Q: At the centre of this site is a phenylalanine, set on a strand of a protein-tyrosine-phosphatase from Alcaligenaceae. The binder facing it is a 71-residue minibinder.

The target sequence is MSSEFSSTVILVLCTGNVCRSPMAEALLRYHLAEQNLKATVLSRGLAAPVGRSPHEHARKIAEARGVPIRSDKRASSVTGGDMAAASVIFVMDNEHRRDIQKNYPGSAGKTFLLGQWQNCEILDPIDKPESFFESVWAQCDEGAREWVGRLKKVGMLS

The starting binder is QDLTAEEAFRFQAAIFADTEEDERLFIRVADRVAERYARRTGRPPELAYEDADAIDEARREFERERRRLRQ

A model of the two together, with the target as the first chain:
Amino acid sequence: MSSEFSSTVILVLCTGNVCRSPMAEALLRYHLAEQNLKATVLSRGLAAPVGRSPHEHARKIAEARGVPIRSDKRASSVTGGDMAAASVIFVMDNEHRRDIQKNYPGSAGKTFLLGQWQNCEILDPIDKPESFFESVWAQCDEGAREWVGRLKKVGMLS
Amino acid sequence: QDLTAEEAFRFQAAIFADTEEDERLFIRVADRVAERYARRTGRPPELAYEDADAIDEARREFERERRRLRQ
Repeated sequence: MSSEFSSTVILVLCTGNVCRSPMAEALLRYHLAEQNLKATVLSRGLAAPVGRSPHEHARKIAEARGVPIRSDKRASSVTGGDMAAASVIFVMDNEHRRDIQKNYPGSAGKTFLLGQWQNCEILDPIDKPESFFESVWAQCDEGAREWVGRLKKVGMLS
Repeated sequence: QDLTAEEAFRFQAAIFADTEEDERLFIRVADRVAERYARRTGRPPELAYEDADAIDEARREFERERRRLRQ
């Protein structure tokens, strides 16, 4: 087996796994593919409505931008196994980070804000108009792009 | 894969450092933060990597010190 980073697993979390993290998951896969880089990308929810399809605004925006969310994506709750298997974990806001510290303290050191490089938290768009989803998409896109570059720089991607 | 405290702080350092000098600076800052964490909480200093506030403190202090050195 090659180095411990040859099968990198990127886990992206939000609360419901219906708005933010499905978009981020698609965007991370897109940016990896754009740079010919390999990693497993998963998204989960800290309190997911298990089985629910991603929000229609999220799907519409993703499709319009040529970065579709997979048609079979359904909301899924994060497990301890997911957390342990992840090489790096992205969350949307500091509430998520504190939840990770409380419930999965051994993962705190590999958990980062997706919006770290924009110095922002990415807010839940669920009850907001489509235009707010557009801003969340843009934040996730820039975050994913920057993070793929950073993970490549540190040797986790090839 | 749970990280040890050393692995966690080295991962944090690798992410935020641009150079080996930055990486060494991050580790020194993290050691100081872990020491303060232990004094504040009475817990072993290596548990600082499981404390979101301590992790954030290390990153912010590192960024502040790096900026000062680069002026």

How do they meet?

A: The binder's first helix lies across that residue, target Phe112, and its nonpolar neighbours. The following loop reaches target Arg150 and Lys153, while the fourth helix sits by target Arg97, Gln101 and Ala108. All structures and binding effects here come from computation, not from measurement. Each mutant is compared with the running best, initially the starting binder.

Q: What does p.Phe16Val do in the first helix?

A: Binder Phe16 rests against target Phe112, Gln116 and Trp117. The swap is predicted to weaken binding greatly. Valine only grazes target Gln116 and Arg150, and binder Glu50 and Ile55 lose their contacts too. A short, branched side chain probably cannot span the aromatic surface that the ring covers.

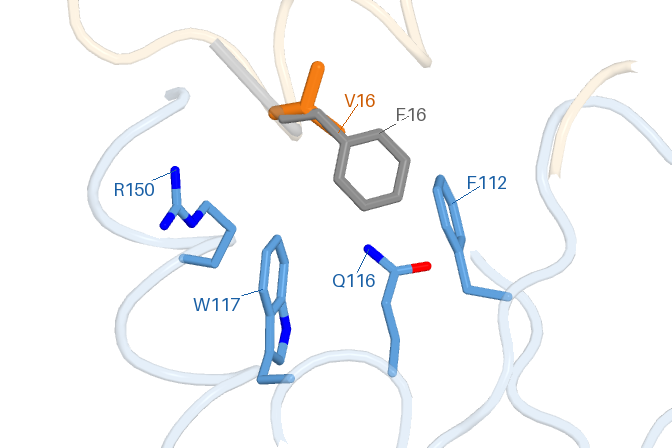
The p.Phe16Val swap, with the old side chain gray, the new one orange, and target Phe112, Gln116, Trp117 and Arg150 blue. Only one of the repeated predictions is pictured each time, with dashes for its possible hydrogen bonds; some don't hold up in repeat predictions, and the text doesn't count them.

Q: Binder Arg59, in the fourth helix, leans on target Gln116. How does p.Arg59Leu fare?

A: This mutant is less likely to bind, by the model. Leucine finds no lasting contact with the target, perhaps because it lacks the reach and polar tip that suit arginine to a glutamine neighbour.

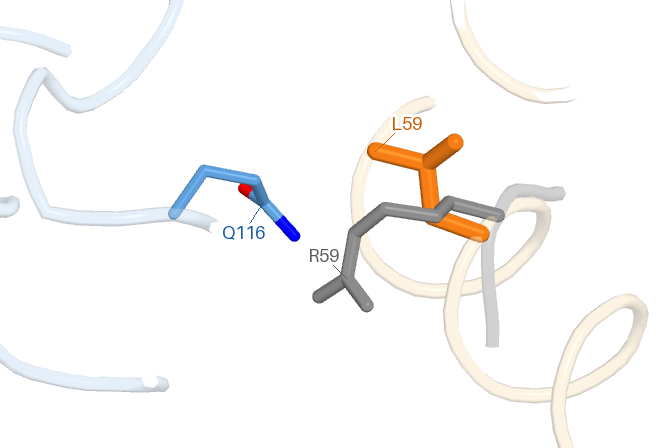
The p.Arg59Leu swap beside target Gln116.

Q: And p.Glu50Tyr, in the third helix?

A: Binder Glu50 touches target Pro105, and replacing it is disfavored by the calculation. Tyrosine lies against target Gly106 instead. Elsewhere, binder Ala52 gains contact with target Arg97, while binder Ala14 loses target Val154. The bulky ring may shift how the binder sits.

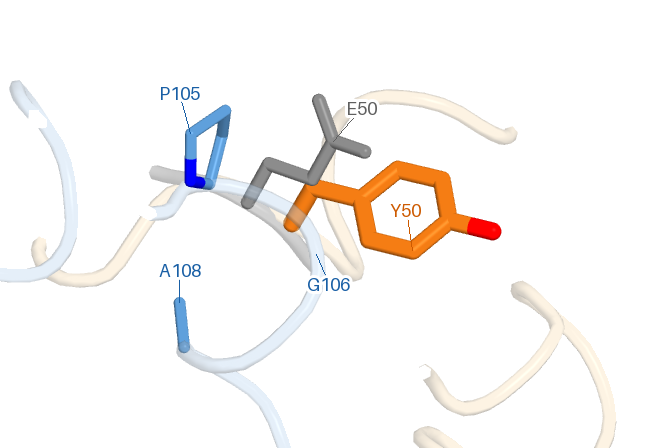
The p.Glu50Tyr swap with target Pro105, Gly106 and Ala108.

Q: In the loop after the first helix, binder Asp18 forms salt bridges with target Arg150 and Lys153. What happens with p.Asp18Asn?

A: It is predicted to impair binding severely. Asparagine still reaches the same target residues, but through hydrogen bonds. Since aspartate and asparagine are nearly the same size, the likely cause is the loss of negative charge opposite a positive patch.

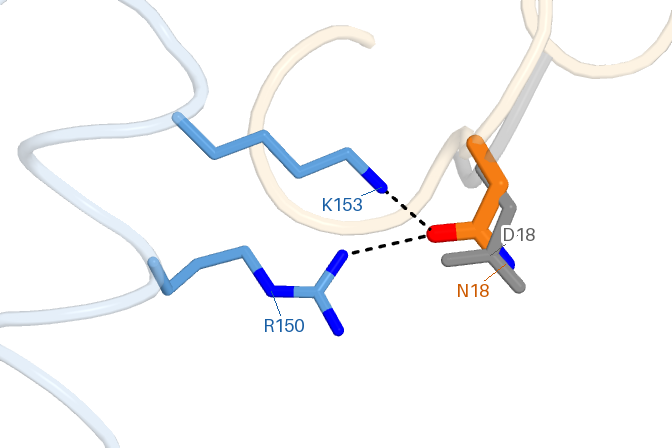
The p.Asp18Asn swap with target Arg150 and Lys153.

Q: What about p.Ile55Asn, in the fourth helix?

A: Binder Ile55 sits against target Ala108. The swap is predicted to diminish binding. Asparagine hardly reaches the alanine, and its polar amide is presumably a poor partner for a methyl group, which offers no hydrogen bond in exchange for displaced water.

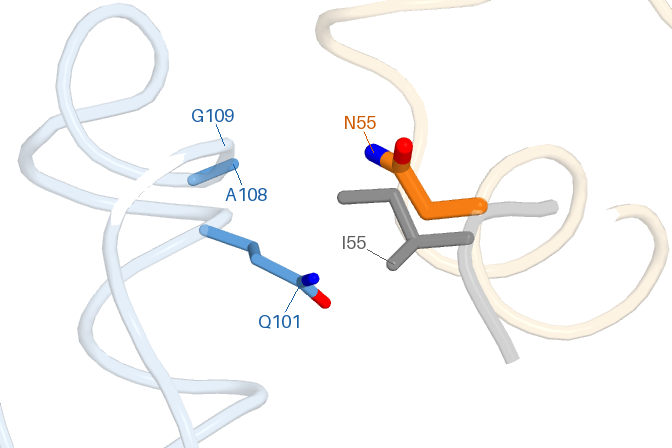
The p.Ile55Asn swap with target Gln101, Ala108 and Gly109.

Q: Binder Gln12, in the first helix, hydrogen-bonds to the backbone of target Gly109 and touches target Phe112. What comes of p.Gln12Trp?

A: By the model, this mutant is far less likely to bind. Its placement on the target is too uncertain for new contacts to be described. Tryptophan may be too large for the space, and it cannot reproduce glutamine's hydrogen-bonding geometry.

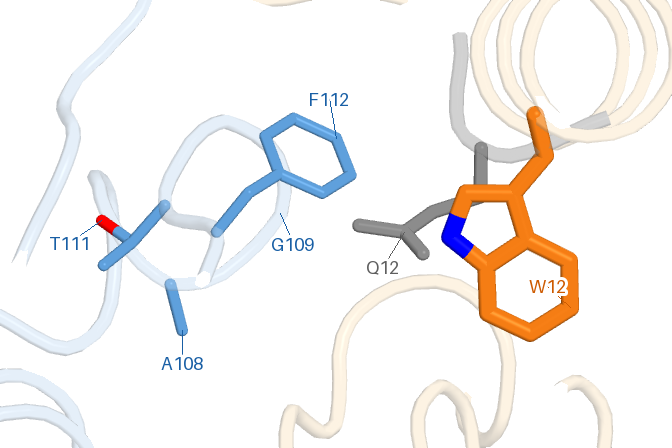
The p.Gln12Trp swap with target Ala108, Gly109, Thr111 and Phe112.

Q: And p.Gln12Val, replacing that same glutamine?

A: The calculation strongly disfavors it. Valine keeps contact with target Phe112 but cannot bond to target Gly109, and binder Glu50 and Ile55 lose their contacts. With both a larger and a smaller replacement faring badly, the hydrogen bond looks important. The starting binder is still the running best.

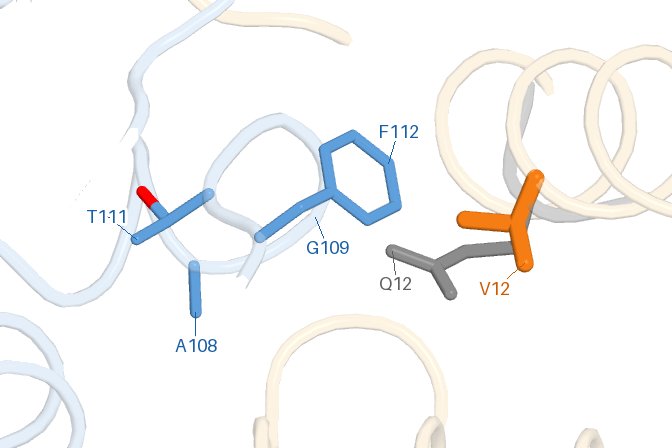
The p.Gln12Val swap with target Ala108, Gly109, Thr111 and Phe112.

Q: Back at binder Ile55, against target Ala108, what does p.Ile55Leu do?

A: It is predicted to improve binding, and this mutant becomes the running best. Leucine touches the same alanine, so the contacts alone do not explain the gain. Taken with the asparagine mutant, it suggests a position that prefers a nonpolar side chain. Leucine may fit more comfortably, and it generally suits a helix better than isoleucine does.

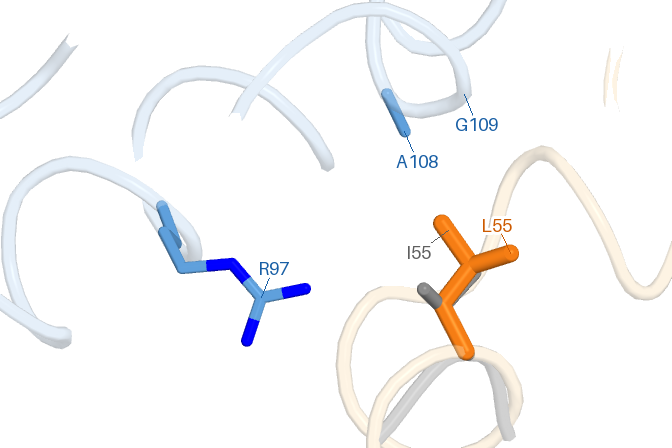
The p.Ile55Leu swap with target Arg97, Ala108 and Gly109.

Q: How about p.Ala52Phe, about a turn away in that helix?

A: In the running best, binder Ala52 touches target Arg97, and its backbone hydrogen-bonds to target Gln101. The swap is predicted to strengthen binding and is carried forward with Leu55. Phenylalanine keeps the backbone bond and spreads across target Arg97, Ile100, Gln101, Ala108 and Thr111. The ring probably fills a hollow that alanine leaves open, burying more nonpolar surface.

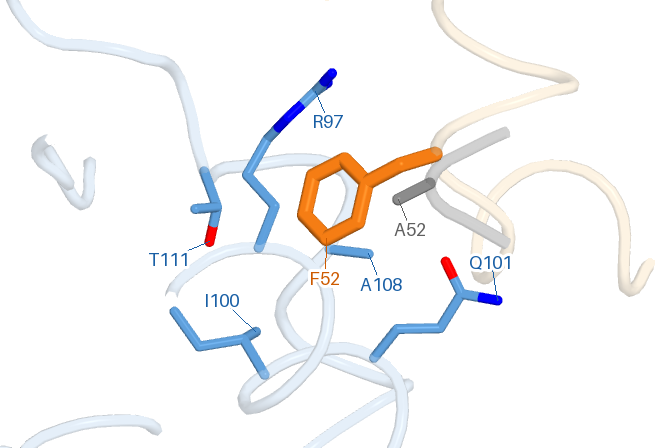
The p.Ala52Phe swap with target Arg97, Ile100, Gln101, Ala108 and Thr111.

Q: Binder Gln1 pairs its backbone with that of target Ala84 through a hydrogen bond. What is the effect of p.Gln1Ser?

A: Predicted binding is about the same, so the glutamine stays. Serine makes the same bond, and binder Ile15 picks up contact with target Val154. A bond between backbones plausibly depends little on which of these side chains is attached.

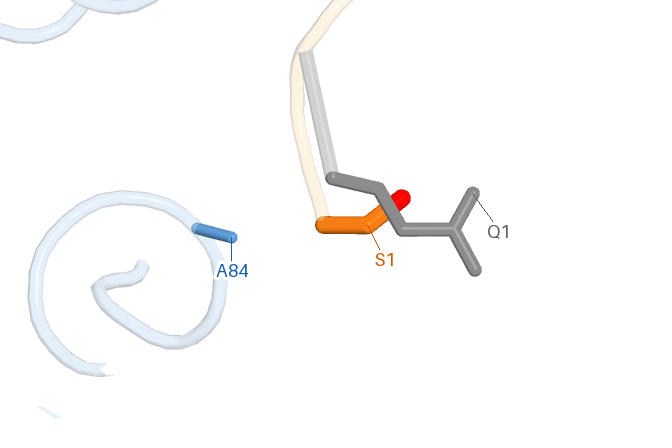
The p.Gln1Ser swap beside target Ala84.

Q: What does the model make of p.Phe11Tyr, in the first helix?

A: Binder Phe11 nestles among target Val88, Lys110, Phe112 and Met156. Adding the hydroxyl is predicted to weaken binding. Tyrosine gains a hydrogen bond to the backbone of target Ser87 but loses target Val88. Binder Ala14 also loses target Val154, and binder Ile15 no longer rests on target Arg150. Making room for the hydroxyl may cost more in packing than the new bond repays.

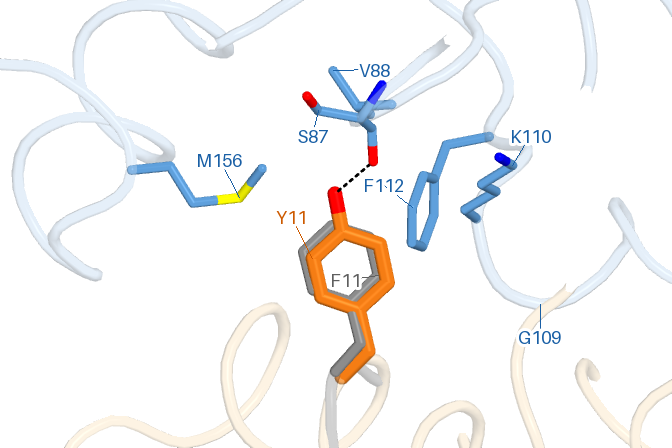
The p.Phe11Tyr swap with target Ser87, Val88, Gly109, Lys110, Phe112 and Met156.

Q: Binder Phe9, in the same helix, has no consistent contact with the target. What follows from p.Phe9Lys?

A: The swap is predicted to boost binding, so Lys9 joins Phe52 and Leu55 in the running best. Lysine makes no lasting target contact either, although binder Leu3 now touches target Gly109. The contacts give no clear explanation. A charged, helix-friendly residue may simply suit an exposed position better than an oily ring.

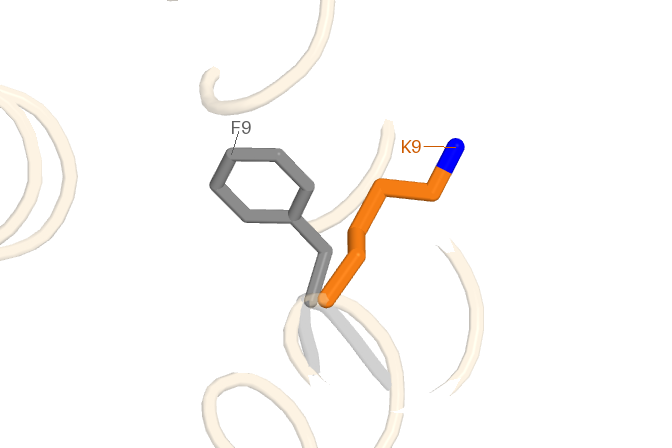
The p.Phe9Lys swap, with no target residue near enough to be drawn.

Q: And p.Ala14Phe, further along that helix?

A: Binder Ala14 touches target Val154. The calculation shows no real preference, and the alanine is kept. Phenylalanine reaches target Met156 as well as Val154, but binder Ile15 loses target Trp117 and binder Glu50 loses target Gly106. The gain and losses may cancel.

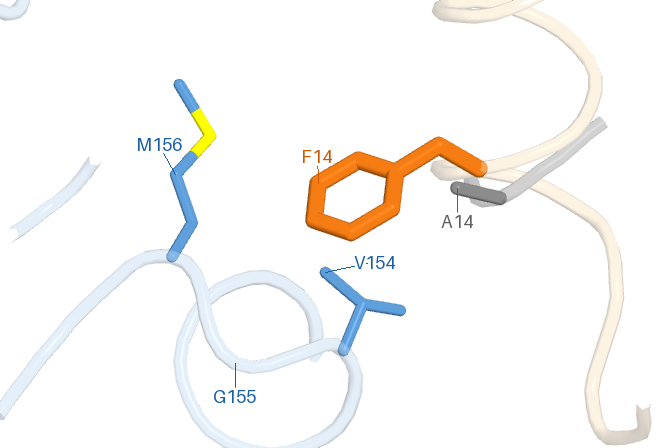
The p.Ala14Phe swap with target Val154, Gly155 and Met156.

Q: Binder Gln1 still has its backbone bond to target Ala84. How does p.Gln1Ser fare now that the binder carries Lys9?

A: Again, predicted binding is essentially unchanged, and the swap is not kept. Serine preserves the bond, which fits the idea that the main chain does the work here.

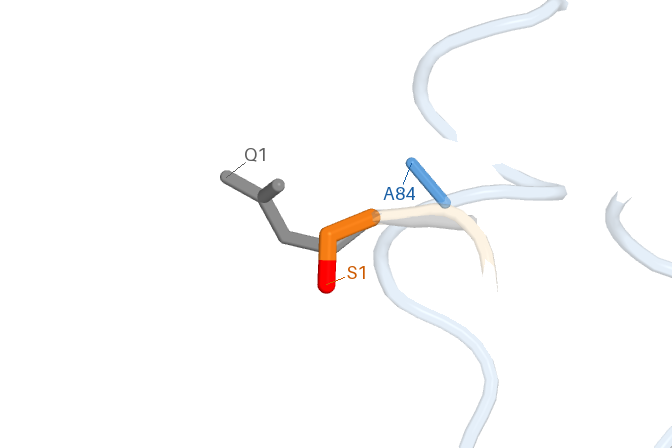
The p.Gln1Ser swap in the Lys9 binder, beside target Ala84.

Q: What about p.Phe16Tyr, where the binder's ring meets target Phe112, Gln116 and Trp117?

A: This mutant is about as likely to bind as the running best, by the model, so phenylalanine remains. Tyrosine covers the same residues, though binder Gln1 loses its bond to target Ala84. Set beside the valine mutant, this suggests that position 16 needs the ring and has room for a hydroxyl.

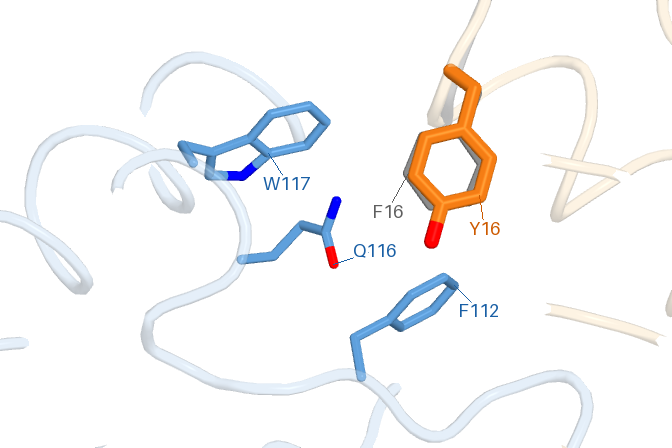
The p.Phe16Tyr swap with target Phe112, Gln116 and Trp117.

Q: Binder Phe11 still sits among target Val88, Lys110, Phe112 and Met156. What does p.Phe11Pro do?

A: It is predicted to diminish binding sharply. Proline touches only target Gly109 and Lys110, and binder Gln1, Asp2 and Leu3 lose their respective contacts with target Ala84, Gly106 and Gly109. Removing the ring probably empties the pocket, and proline, which lacks a backbone amide hydrogen, may also distort the helix.

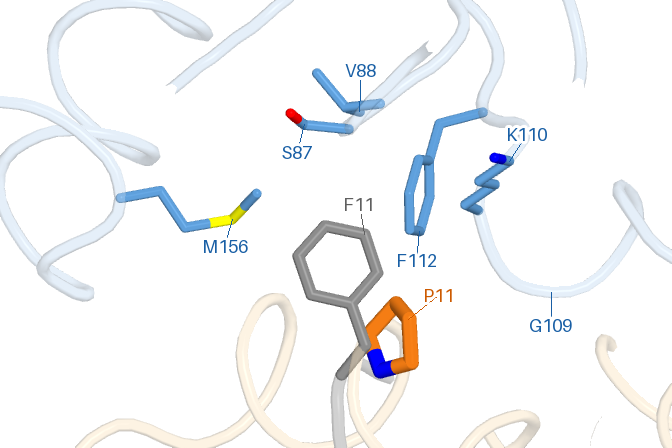
The p.Phe11Pro swap with target Ser87, Val88, Gly109, Lys110, Phe112 and Met156.

Q: And p.Ala14Ile, where the binder's alanine meets target Val154?

A: The swap is neither favored nor disfavored by the calculation, and the running best stands. Isoleucine only brushes target Val154. As with phenylalanine here, extra bulk seems to be tolerated without adding anything.

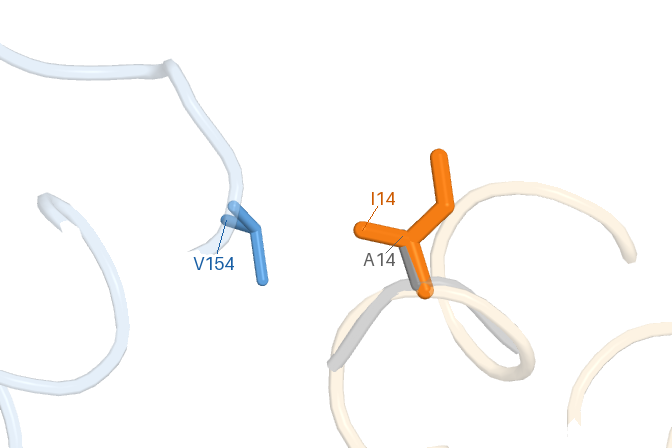
The p.Ala14Ile swap beside target Val154.

Q: Which design comes out best overall?

A: The one carrying p.Phe9Lys/p.Ala52Phe/p.Ile55Leu. By the model, it is far more likely to bind than the starting binder, and its interface is predicted with confidence.

Its sequence is QDLTAEEAKRFQAAIFADTEEDERLFIRVADRVAERYARRTGRPPELAYEDFDALDEARREFERERRRLRQ

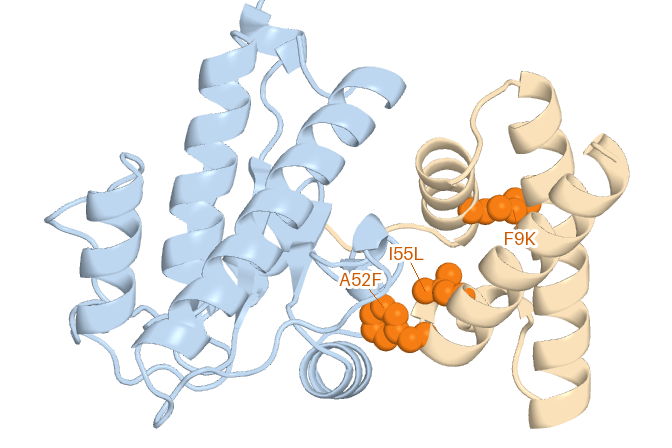
The whole final complex, with the target pale blue, the binder pale orange, and binder Lys9, Phe52 and Leu55 as orange spheres.

Q: So what does this target want from a binder?

A: The predictions favor a first helix that covers target Phe112 and its neighbours with nonpolar side chains. That means phenylalanine at binder position 11 and either phenylalanine or tyrosine at 16. Binder Ile15 also lies on this patch, though no swap tests it. Alongside these, the model prefers specific polar partners: binder Gln12 for the backbone of target Gly109, and negatively charged binder Asp18 for target Arg150 and Lys153.

In the fourth helix, the predictions favor phenylalanine at binder position 52 and leucine at 55, both against target Ala108, with the untested binder Asp56 forming a salt bridge to target Arg97. Binder Glu50 is preferred to tyrosine and binder Arg59 to leucine, although that arginine has no consistent contact in the final complex. Away from the interface, lysine is favored over phenylalanine at binder position 9, while positions 1 and 14 tolerate the swaps tried.

The changes to avoid in the binder, by these predictions, are losing the ring at 11 or 16, adding a hydroxyl at 11, giving up the hydrogen bond at 12, neutralizing 18, and placing a polar amide at 55.